The target is a glutathione S-transferase from Orbaceae, a member of an enzyme family known for attaching glutathione to reactive compounds. Its site combines a patch of aromatic side chains, mostly on helices, with loops that carry charged groups and offer backbone hydrogen bonds.

Target sequence: MKLYYKPFACSLTQHILLIASKLDFDIERVDLKTKKTEHNHNFYDINPRGQVPTLVLNDGTVLTENIAIAQYIADSAPDAKLIAPVGKPERYQTLSWLSYVGTELHTAYVPLFKSDEQTSKEAAVKVLQTKLNFIEARLANRQFIATDYFTIADAYLYVVLSWRKYVEHLPAYPAIDQYTQRIEAIPAVKQALEQESK

The starting design is a 90-residue minibinder: GPSEEELRRILERVRRERAKASSPEDALRRILEVILDVVDDNPGQFRDGGDDFLDAILAAIQAAGFIDAAERKELKSLAKSAIIAEAASQ

Predicted structure:
């Protein structure tokens, strides 16, 4: 299977999960400005929305959306324990946090770059702070966001939290900082970061 | 930060793109595009260096006389906004 990605964008989530799953995969970089792949293919022919991540399966099935792709990877490698089995409440606690990351935290970054007006940017930062304050409180007594082990929710949360360095005027988040360091120590995370640094 | 050879290539690109500009605003936009291309081509150096990597590029552009201090501050802000827009983009 092949992951279409952009270095350090939200697609890093699926890159981490593919490594942690020990599934066989290839990666191909997309230029999000030109919508050309590194092999000079028109990315719109692969994904009509021109978005990363995009996972193409060996049978040609195209999977899109962070939340859906993360579940597919985890369910394809149950021994990696990236999500609890179907029907277990722990699975839905993991999916709840995965959904929070995708629909509330990730989206809180979007208004930061839609306007150059200072007042609009300040309002957007305050919304992001509200979301980050919630995560900071959750992580104060936990090593992982949803369960007591690394799940698909942590992979996505880690990537979105890493974008804080591009946002000015954020306060310190010591629990998030400790969490980020803990996640970066995971071998699959180190490997994904190293490969995308090329 | 960027090597001496990398900075020399960046300045050469900035000179060429700036020479094409139809206005001071267009010159700044063209310089921004060069900066963003450099970041895209060096994701590991940018991730590791962050602001320091960006500052090294901007300092070299300013020292070469292509931008003043106010323009450098504006370019840094614009570059950071564009980088987060692409990172958070799907």
């Amino acid at each position: 299977m092949k992951l279409y990605y952009k270095p350090f964008a939200c697609s890093l989530t699926q890159h981490i999960l593919l490594i942690a799953s020990k599934l066989d995969f290839d990666i191909e970089r997309v230029d999000l400005k030109t919508k050309k792949t590194e092999h000079n293919h028109n990315f719109y022919d692969i994904n009509p929305r021109g978005q990363v991540p995009t996972l193409v399966l060996n049978d040609g099935t195209v999977l899109t959306e962070n939340i859906a792709i993360a579940q597919y990877i985890a369910d394809s490698a149950p021994d990696a324990k990236l999500i609890a089995p179907v029907g277990k409440p722990e699975r839905y606690q993991t999916l709840s946090w995965l959904s929070y990351v995708g629909t509330e935290l990730h989206t809180a970054y979007v208004p930061l770059f839609k306007s150059d007006e200072q007042t609009s940017k300040e309002a957007a930062v305050k919304v992001l702070q509200t979301k980050l304050n919630f995560i900071e409180a959750r992580l104060a007594n936990r090593q992982f966001i949803a369960t007591d082990y690394f799940t698909i929710a942590d992979a996505y949360l880690y990537v979105v939290l890493s974008w804080r360095k591009y946002v000015e005027h954020l306060p310190a988040y010591p629990a998030i900082d400790q969490y980020t360091q803990r996640i970066e120590a995971i071998p699959a995370v180190k490997q994904a970061l190293e490969q995308e640094s090329k | 930060g960027p090597s001496e050879e990398e900075l020399r290539r960046i300045l050469e690109r900035v000179r060429r793109e700036r020479a094409k500009a139809s206005s001071p605003e267009d010159a700044l936009r063209r310089i921004l595009e060069v900066i963003l291309d450099v970041v895209d081509d060096n994701p590991g150096q940018f991730r590791d260096g962050g602001d320091d990597f960006l500052d090294a590029i901007l300092a070299a552009i300013q020292a070469a006389g292509f931008i003043d201090a106010a323009e450098r501050k504006e370019l840094k802000s614009l570059a950071k906004s564009a980088i987060i827009a692409e990172a958070a983009s799907q």

All structures and binding outcomes described here are computed, not measured.

At the start, the binder's fifth helix lies against target Tyr109, Phe113, Trp163 and Tyr166. Its third helix meets target Phe8, and acidic residues on its second helix pair with target Lys6 and Lys33. Each trial alters the best design so far, and its swaps are carried forward only if the prediction improves.

## Trial 1: positions 33 and 86

Glu33Leu/Glu86Asp gives a poorer predicted binder than the starting design. Binder position 33 has no consistent contact with the target in either form. Glu86, on the fifth helix, rests against target Lys6 and Leu32 and forms a salt bridge with the lysine. Aspartate, one methylene shorter, keeps the bridge but loses the packing. Reduced reach may be the cost, although the swap at 33 could also contribute.

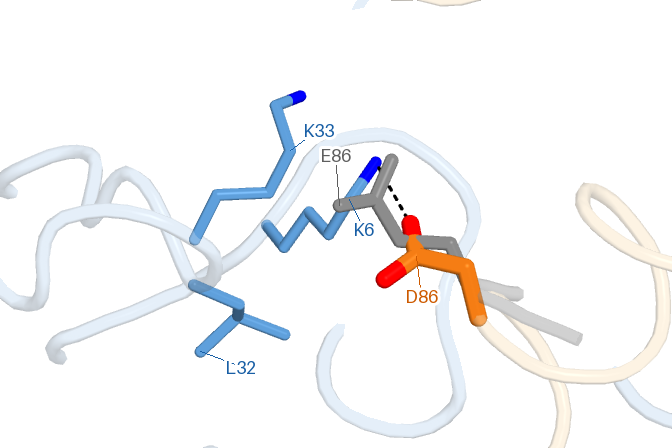
Glu86Asp is shown with target Lys6, Leu32 and Lys33, with the old side chain gray, the new one orange and target residues blue. The close-ups each come from a single predicted structure, whose polar contacts are dashed; a bond that most other predictions lack is treated as absent in the text.

## Trial 2: position 90

With Gln90Val, predicted binding is about the same, and the starting design stays. The binder's terminal glutamine lies against target Gln51 and shares a backbone hydrogen bond with target Val52, whereas valine makes no lasting contact. These interactions at the chain's end appear to add little.

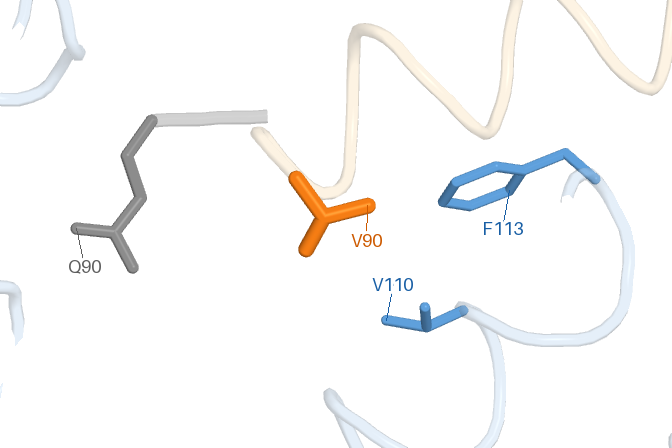
Gln90Val is shown with target Val110 and Phe113, the old binder superimposed on the new pose.

## Trial 3: position 78

Leu78Val makes the design a poorer predicted binder. Leu78, on the fifth helix, only grazes target Asp116, and valine loses even that. Elsewhere, binder Asp40 comes near the like charge of target Asp31, Glu86 stops packing against target Lys6, and Ala88 gains contact with target Phe113. A smaller, beta-branched residue may support the helix less well, but the contacts give no clear explanation.

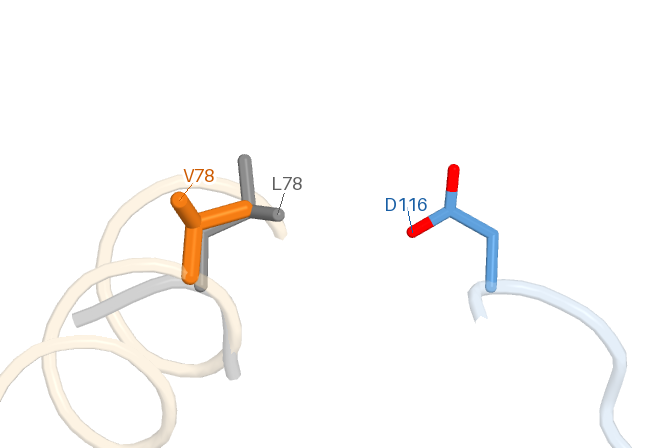
Leu78Val is shown with target Asp116.

## Trial 4: positions 33 and 46

The Glu33His/Phe46Tyr variant is a comparable predicted binder and is not kept. Binder position 33 again makes no sustained contact. On the third helix, tyrosine leans on target Tyr166 as phenylalanine does, and its added hydroxyl finds no evident partner.

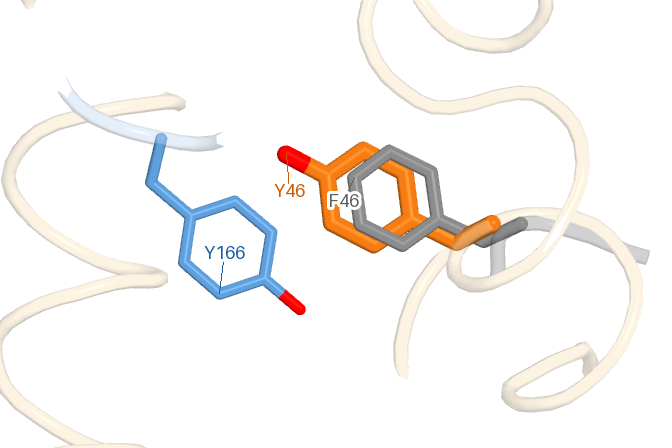
Phe46Tyr is shown with target Tyr166.

## Trial 5: positions 81 and 84

Ser81Trp/Ile84Trp yields a far poorer predicted binder. Before the swaps, Ser81 hydrogen-bonds to target Lys121, and Ile84 nestles among target Tyr109, Phe113 and Tyr166. Afterwards the binder cannot be placed reliably, so there are no new contacts to interpret. Two indole rings probably overcrowd this face of the fifth helix, though neither can be blamed alone.

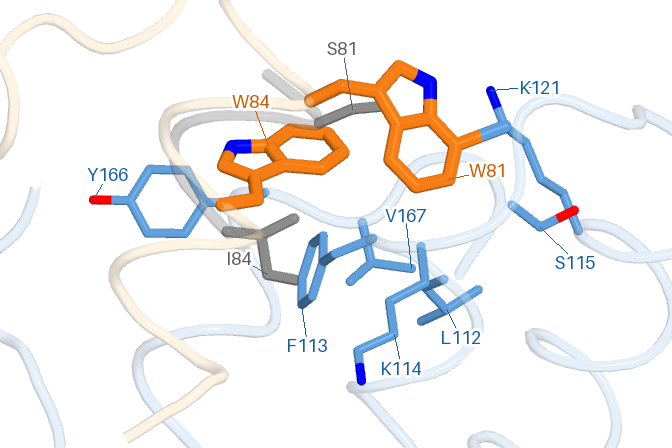
Ser81Trp/Ile84Trp is shown with target residues including Leu112, Phe113, Lys121 and Tyr166.

## Trial 6: positions 36 and 88

With Leu36Trp/Ala88Lys, the design is a much poorer predicted binder. Leu36, on the second helix, has no regular target partner. Ala88, on the fifth, sits against target Trp163 and hydrogen-bonds through its backbone to target His106. The variant's position on the target is uncertain. A long, charged lysine plausibly fits badly in this aromatic setting, but the bulky tryptophan could also disturb the binder.

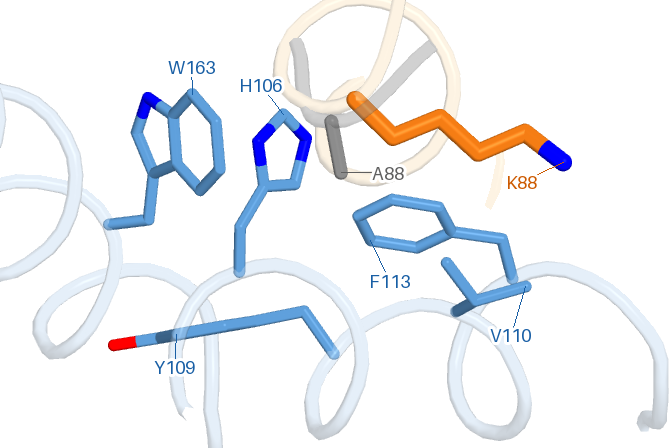
Ala88Lys is shown with target His106, Tyr109, Val110, Phe113 and Trp163.

## Trial 7: positions 85 and 86

Ala85Ile/Glu86Phe produces a poorer predicted binder. Isoleucine at 85 meets target Phe113, as alanine already does. Phenylalanine at 86 lies against target Leu32 and Lys33 but gives up the salt bridge to target Lys6. Nonpolar contact may be an inadequate replacement for that charge pair, though the extra bulk at 85 may matter too.

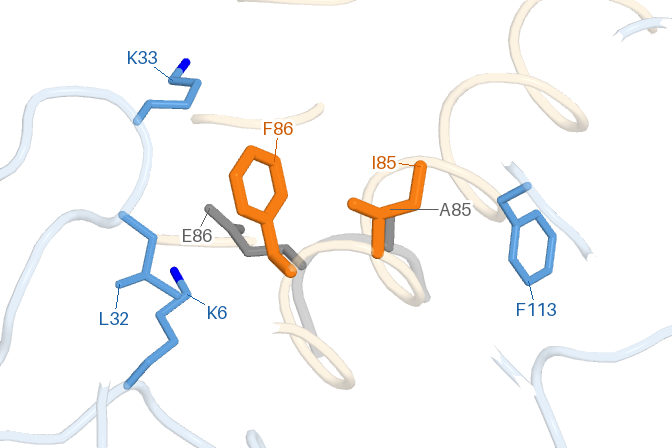
Ala85Ile/Glu86Phe is shown with target Lys6, Leu32, Lys33 and Phe113.

## Trial 8: position 44

The single swap Gly44Leu gives a poorer predicted binder. Gly44, on the third helix, forms a main-chain hydrogen bond with target Ser197. Leucine replaces it with packing against the same serine, while binder Ala88 gains contact with target Phe113. Glycine probably permits a close backbone approach that a large side chain obstructs.

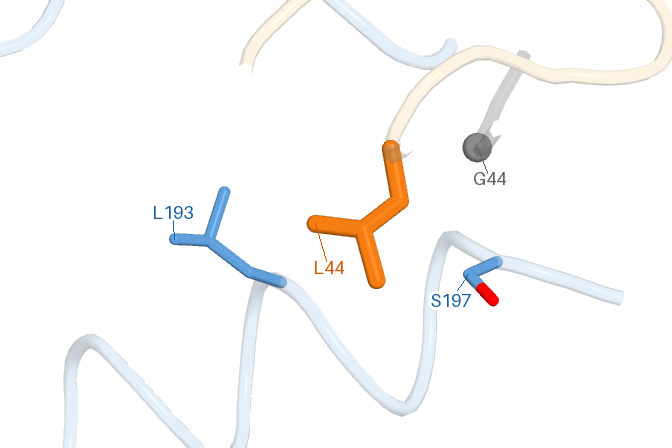
Gly44Leu is shown with target Leu193 and Ser197.

## Trial 9: positions 80 and 86

The Lys80Glu/Glu86Asn variant is a poorer predicted binder. Both fifth-helix positions lose salt bridges. Lys80 pairs with target Glu168, so the swap sets acid beside acid, and neutral Asn86 touches target Lys6 without complementing its charge. Binder Lys76 now bridges to target Glu168 and Ile84 reaches target Leu112, but these gains apparently do not compensate.

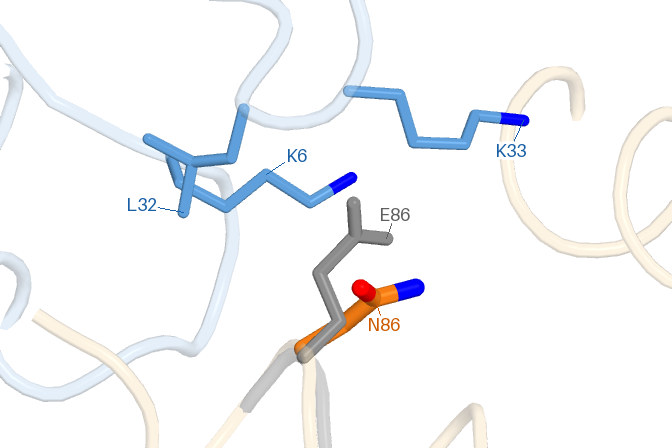
Glu86Asn is shown with target Lys6, Leu32 and Lys33.

## Trial 10: positions 44 and 87

Gly44Tyr/Ala87Phe results in a poorer predicted binder. The original small residues make backbone hydrogen bonds, Gly44 to target Ser197 and Ala87 to target Cys10, and both disappear. Instead, Tyr44 presses against target Phe8 and Ser197, and Phe87 adds target Phe8 and Tyr166 to alanine's contact with Trp163. Packing also grows at binder positions 84 and 88, but the salt bridges from Asp40 to target Lys33 and from Lys80 to target Glu168 are lost. The rings seem to gain surface contact at the expense of polar geometry.

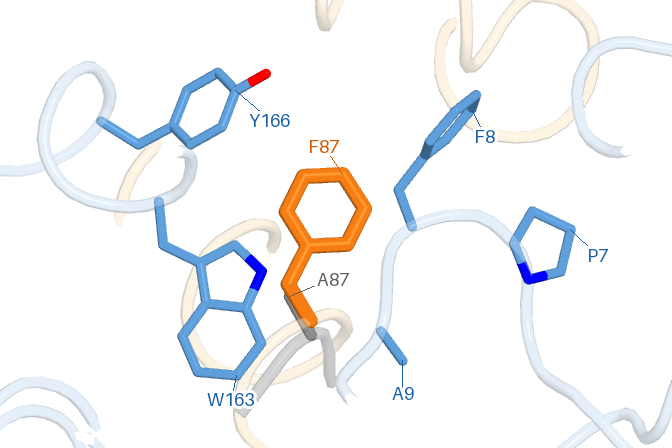
Ala87Phe is shown with target Pro7, Phe8, Ala9, Trp163 and Tyr166.

## Trial 11: positions 40 and 77

With Asp40Thr/Ser77Gln, the design is a poorer predicted binder. Asp40, on the second helix, bridges to target Lys6 and Lys33. Threonine retains only the backbone hydrogen bond to target Arg29, and the bond from binder Gly44 to target Ser197 also goes. The swap at 77 removes just a faint contact with target Lys121, so the missing charge is the likelier cause, although it is not tested alone.

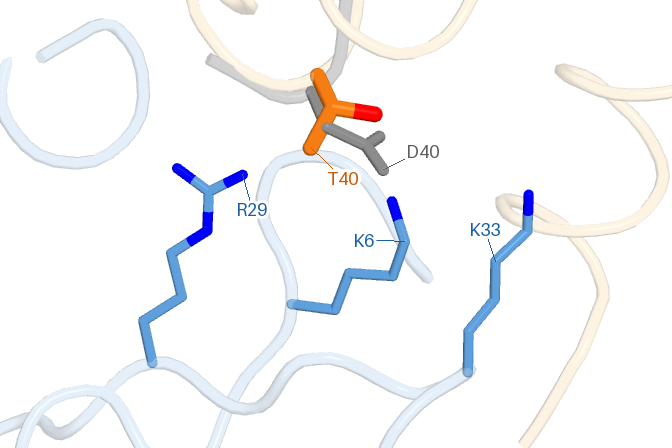
Asp40Thr is shown with target Lys6, Arg29 and Lys33.

## Trial 12: positions 36 and 85

Leu36Phe/Ala85Leu gives a poorer predicted binder than the starting design. Phe36 newly brushes target Lys33, and Leu85 keeps alanine's partner, target Phe113. Elsewhere, binder Asp40 approaches target Asp31, Arg47 loses contact with target Leu193, and Glu86 loses its packing against target Lys6. The added bulk may shift the binder without offering much in return.

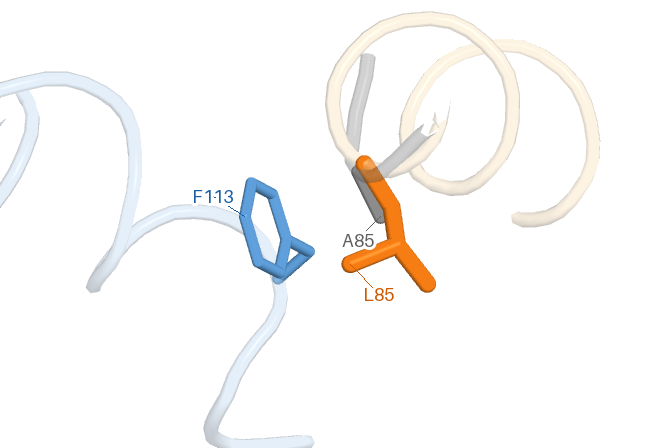
Ala85Leu is shown with target Phe113.

## Trial 13: position 84

Ile84Leu makes a better predicted binder, which becomes the best design so far. Leucine keeps isoleucine's contacts with target Tyr109, Phe113 and Tyr166 and also reaches Leu112 and Trp163. The two side chains are the same size, but leucine branches farther from the backbone, which probably suits both this aromatic hollow and the helix. Elsewhere, binder Ala88 meets target Phe113, Arg47 is no longer near the like charge of target Lys165, and Glu86 gives up its packing against target Lys6.

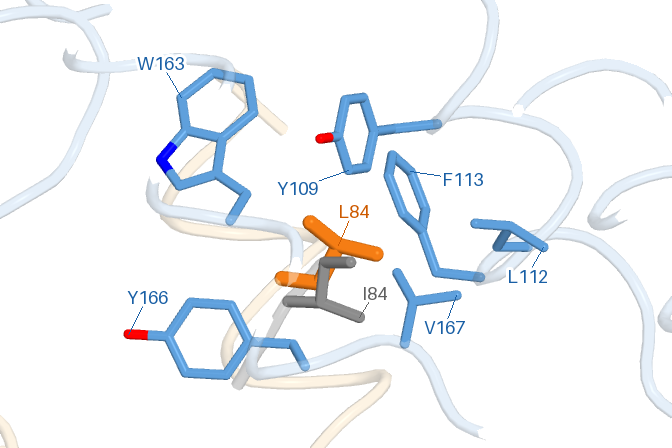
Ile84Leu is shown with target Tyr109, Leu112, Phe113, Trp163, Tyr166 and Val167.

## Trial 14: positions 47 and 50

Added to the Leu84 design, Arg47Phe/Gly50Pro gives a better predicted binder, and both swaps are kept. Arg47, on the third helix, lies against target Phe8 and Leu193 and bridges to target Glu184. Phenylalanine loses the bridge but keeps that packing, adding contact with target Ser162 and a backbone hydrogen bond to target Lys165. On the fourth helix, Gly50 has no stable partner, whereas proline rests on target Lys165 and Tyr166. Fuller nonpolar coverage is a plausible reason for the gain, which could come from either swap or both.

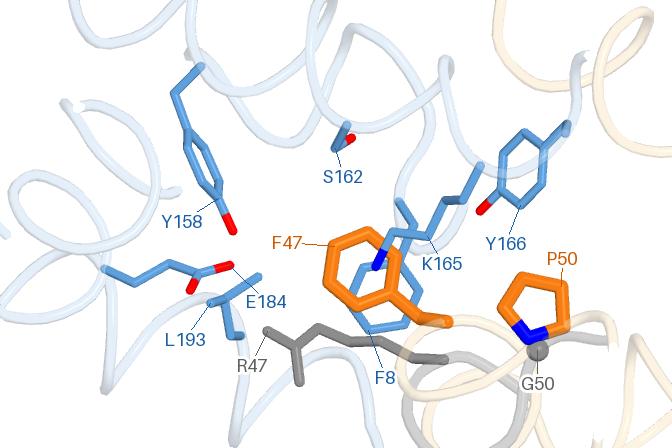
Arg47Phe/Gly50Pro is shown with target Phe8, Tyr158, Ser162, Lys165, Tyr166, Glu184 and Leu193.

## Trial 15: positions 46 and 49

The Phe46Val/Gly49Asp variant is a better predicted binder than the best design so far, and both swaps are carried forward. Valine only skims target Tyr166, against which phenylalanine packs, and binder loop position 49 has no persistent target contact before or after. The contacts do not explain the improvement. Replacing glycine might stiffen the loop, but that is conjecture.

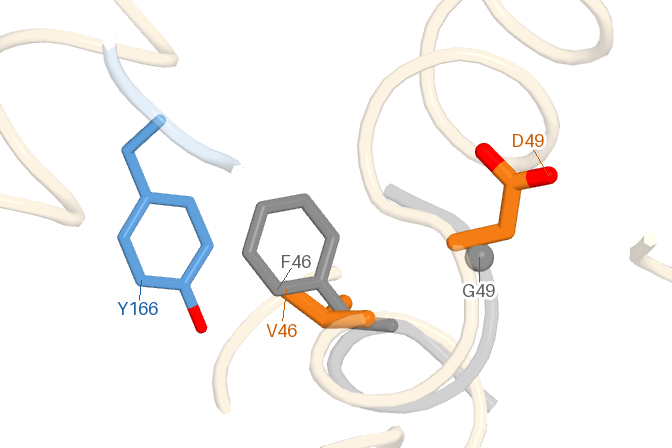
Phe46Val/Gly49Asp is shown with target Tyr166.

## The final design

The best design overall carries Phe46Val/Arg47Phe/Gly49Asp/Gly50Pro/Ile84Leu. It is a far better predicted binder than the start, and its interface is modelled with confidence.

Final sequence: GPSEEELRRILERVRRERAKASSPEDALRRILEVILDVVDDNPGQVFDDPDDFLDAILAAIQAAGFIDAAERKELKSLAKSAILAEAASQ

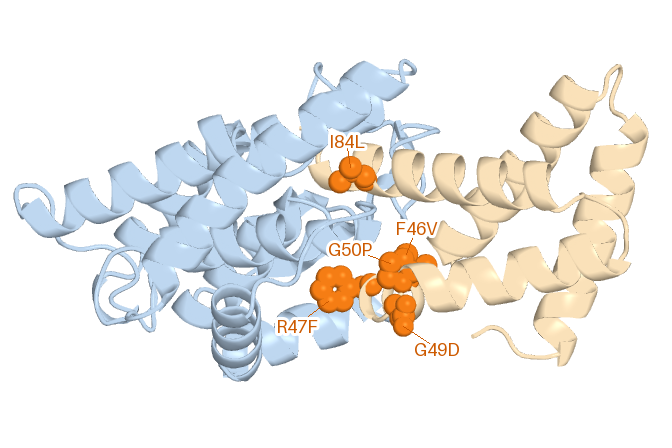
The whole final complex is shown with the target pale blue, the binder pale orange and side chains that differ from the start as orange spheres.

## What this target wants from a binder

The predictions favor nonpolar side chains shaped to the target's aromatic surfaces. The clearest case is leucine at binder position 84, among target Tyr109, Leu112, Phe113, Trp163 and Tyr166. Phenylalanine at 47, beside target Phe8 and Leu193, and proline at 50, beside target Lys165 and Tyr166, are favored as a pair. So are valine at 46 and aspartate at 49, for unclear reasons. Binder Pro43 and Ile83 add packing but are untested.

Around this core, the predictions favor complementary charges: aspartate at 40 for target Lys6 and Lys33, glutamate at 86 for target Lys6, and lysine at 80 for target Glu168. They also favor small residues where the binder approaches closely, with glycine at 44 and alanine at 85, 87 and 88. Except at 44, these preferences are inferred from paired swaps.

The changes to avoid are neutralizing or reversing those charges, enlarging the small residues, shortening binder Leu78 to valine, and placing tryptophans at both 81 and 84. Extra packing appears to be a poor trade when it costs backbone hydrogen bonds in the body of the interface.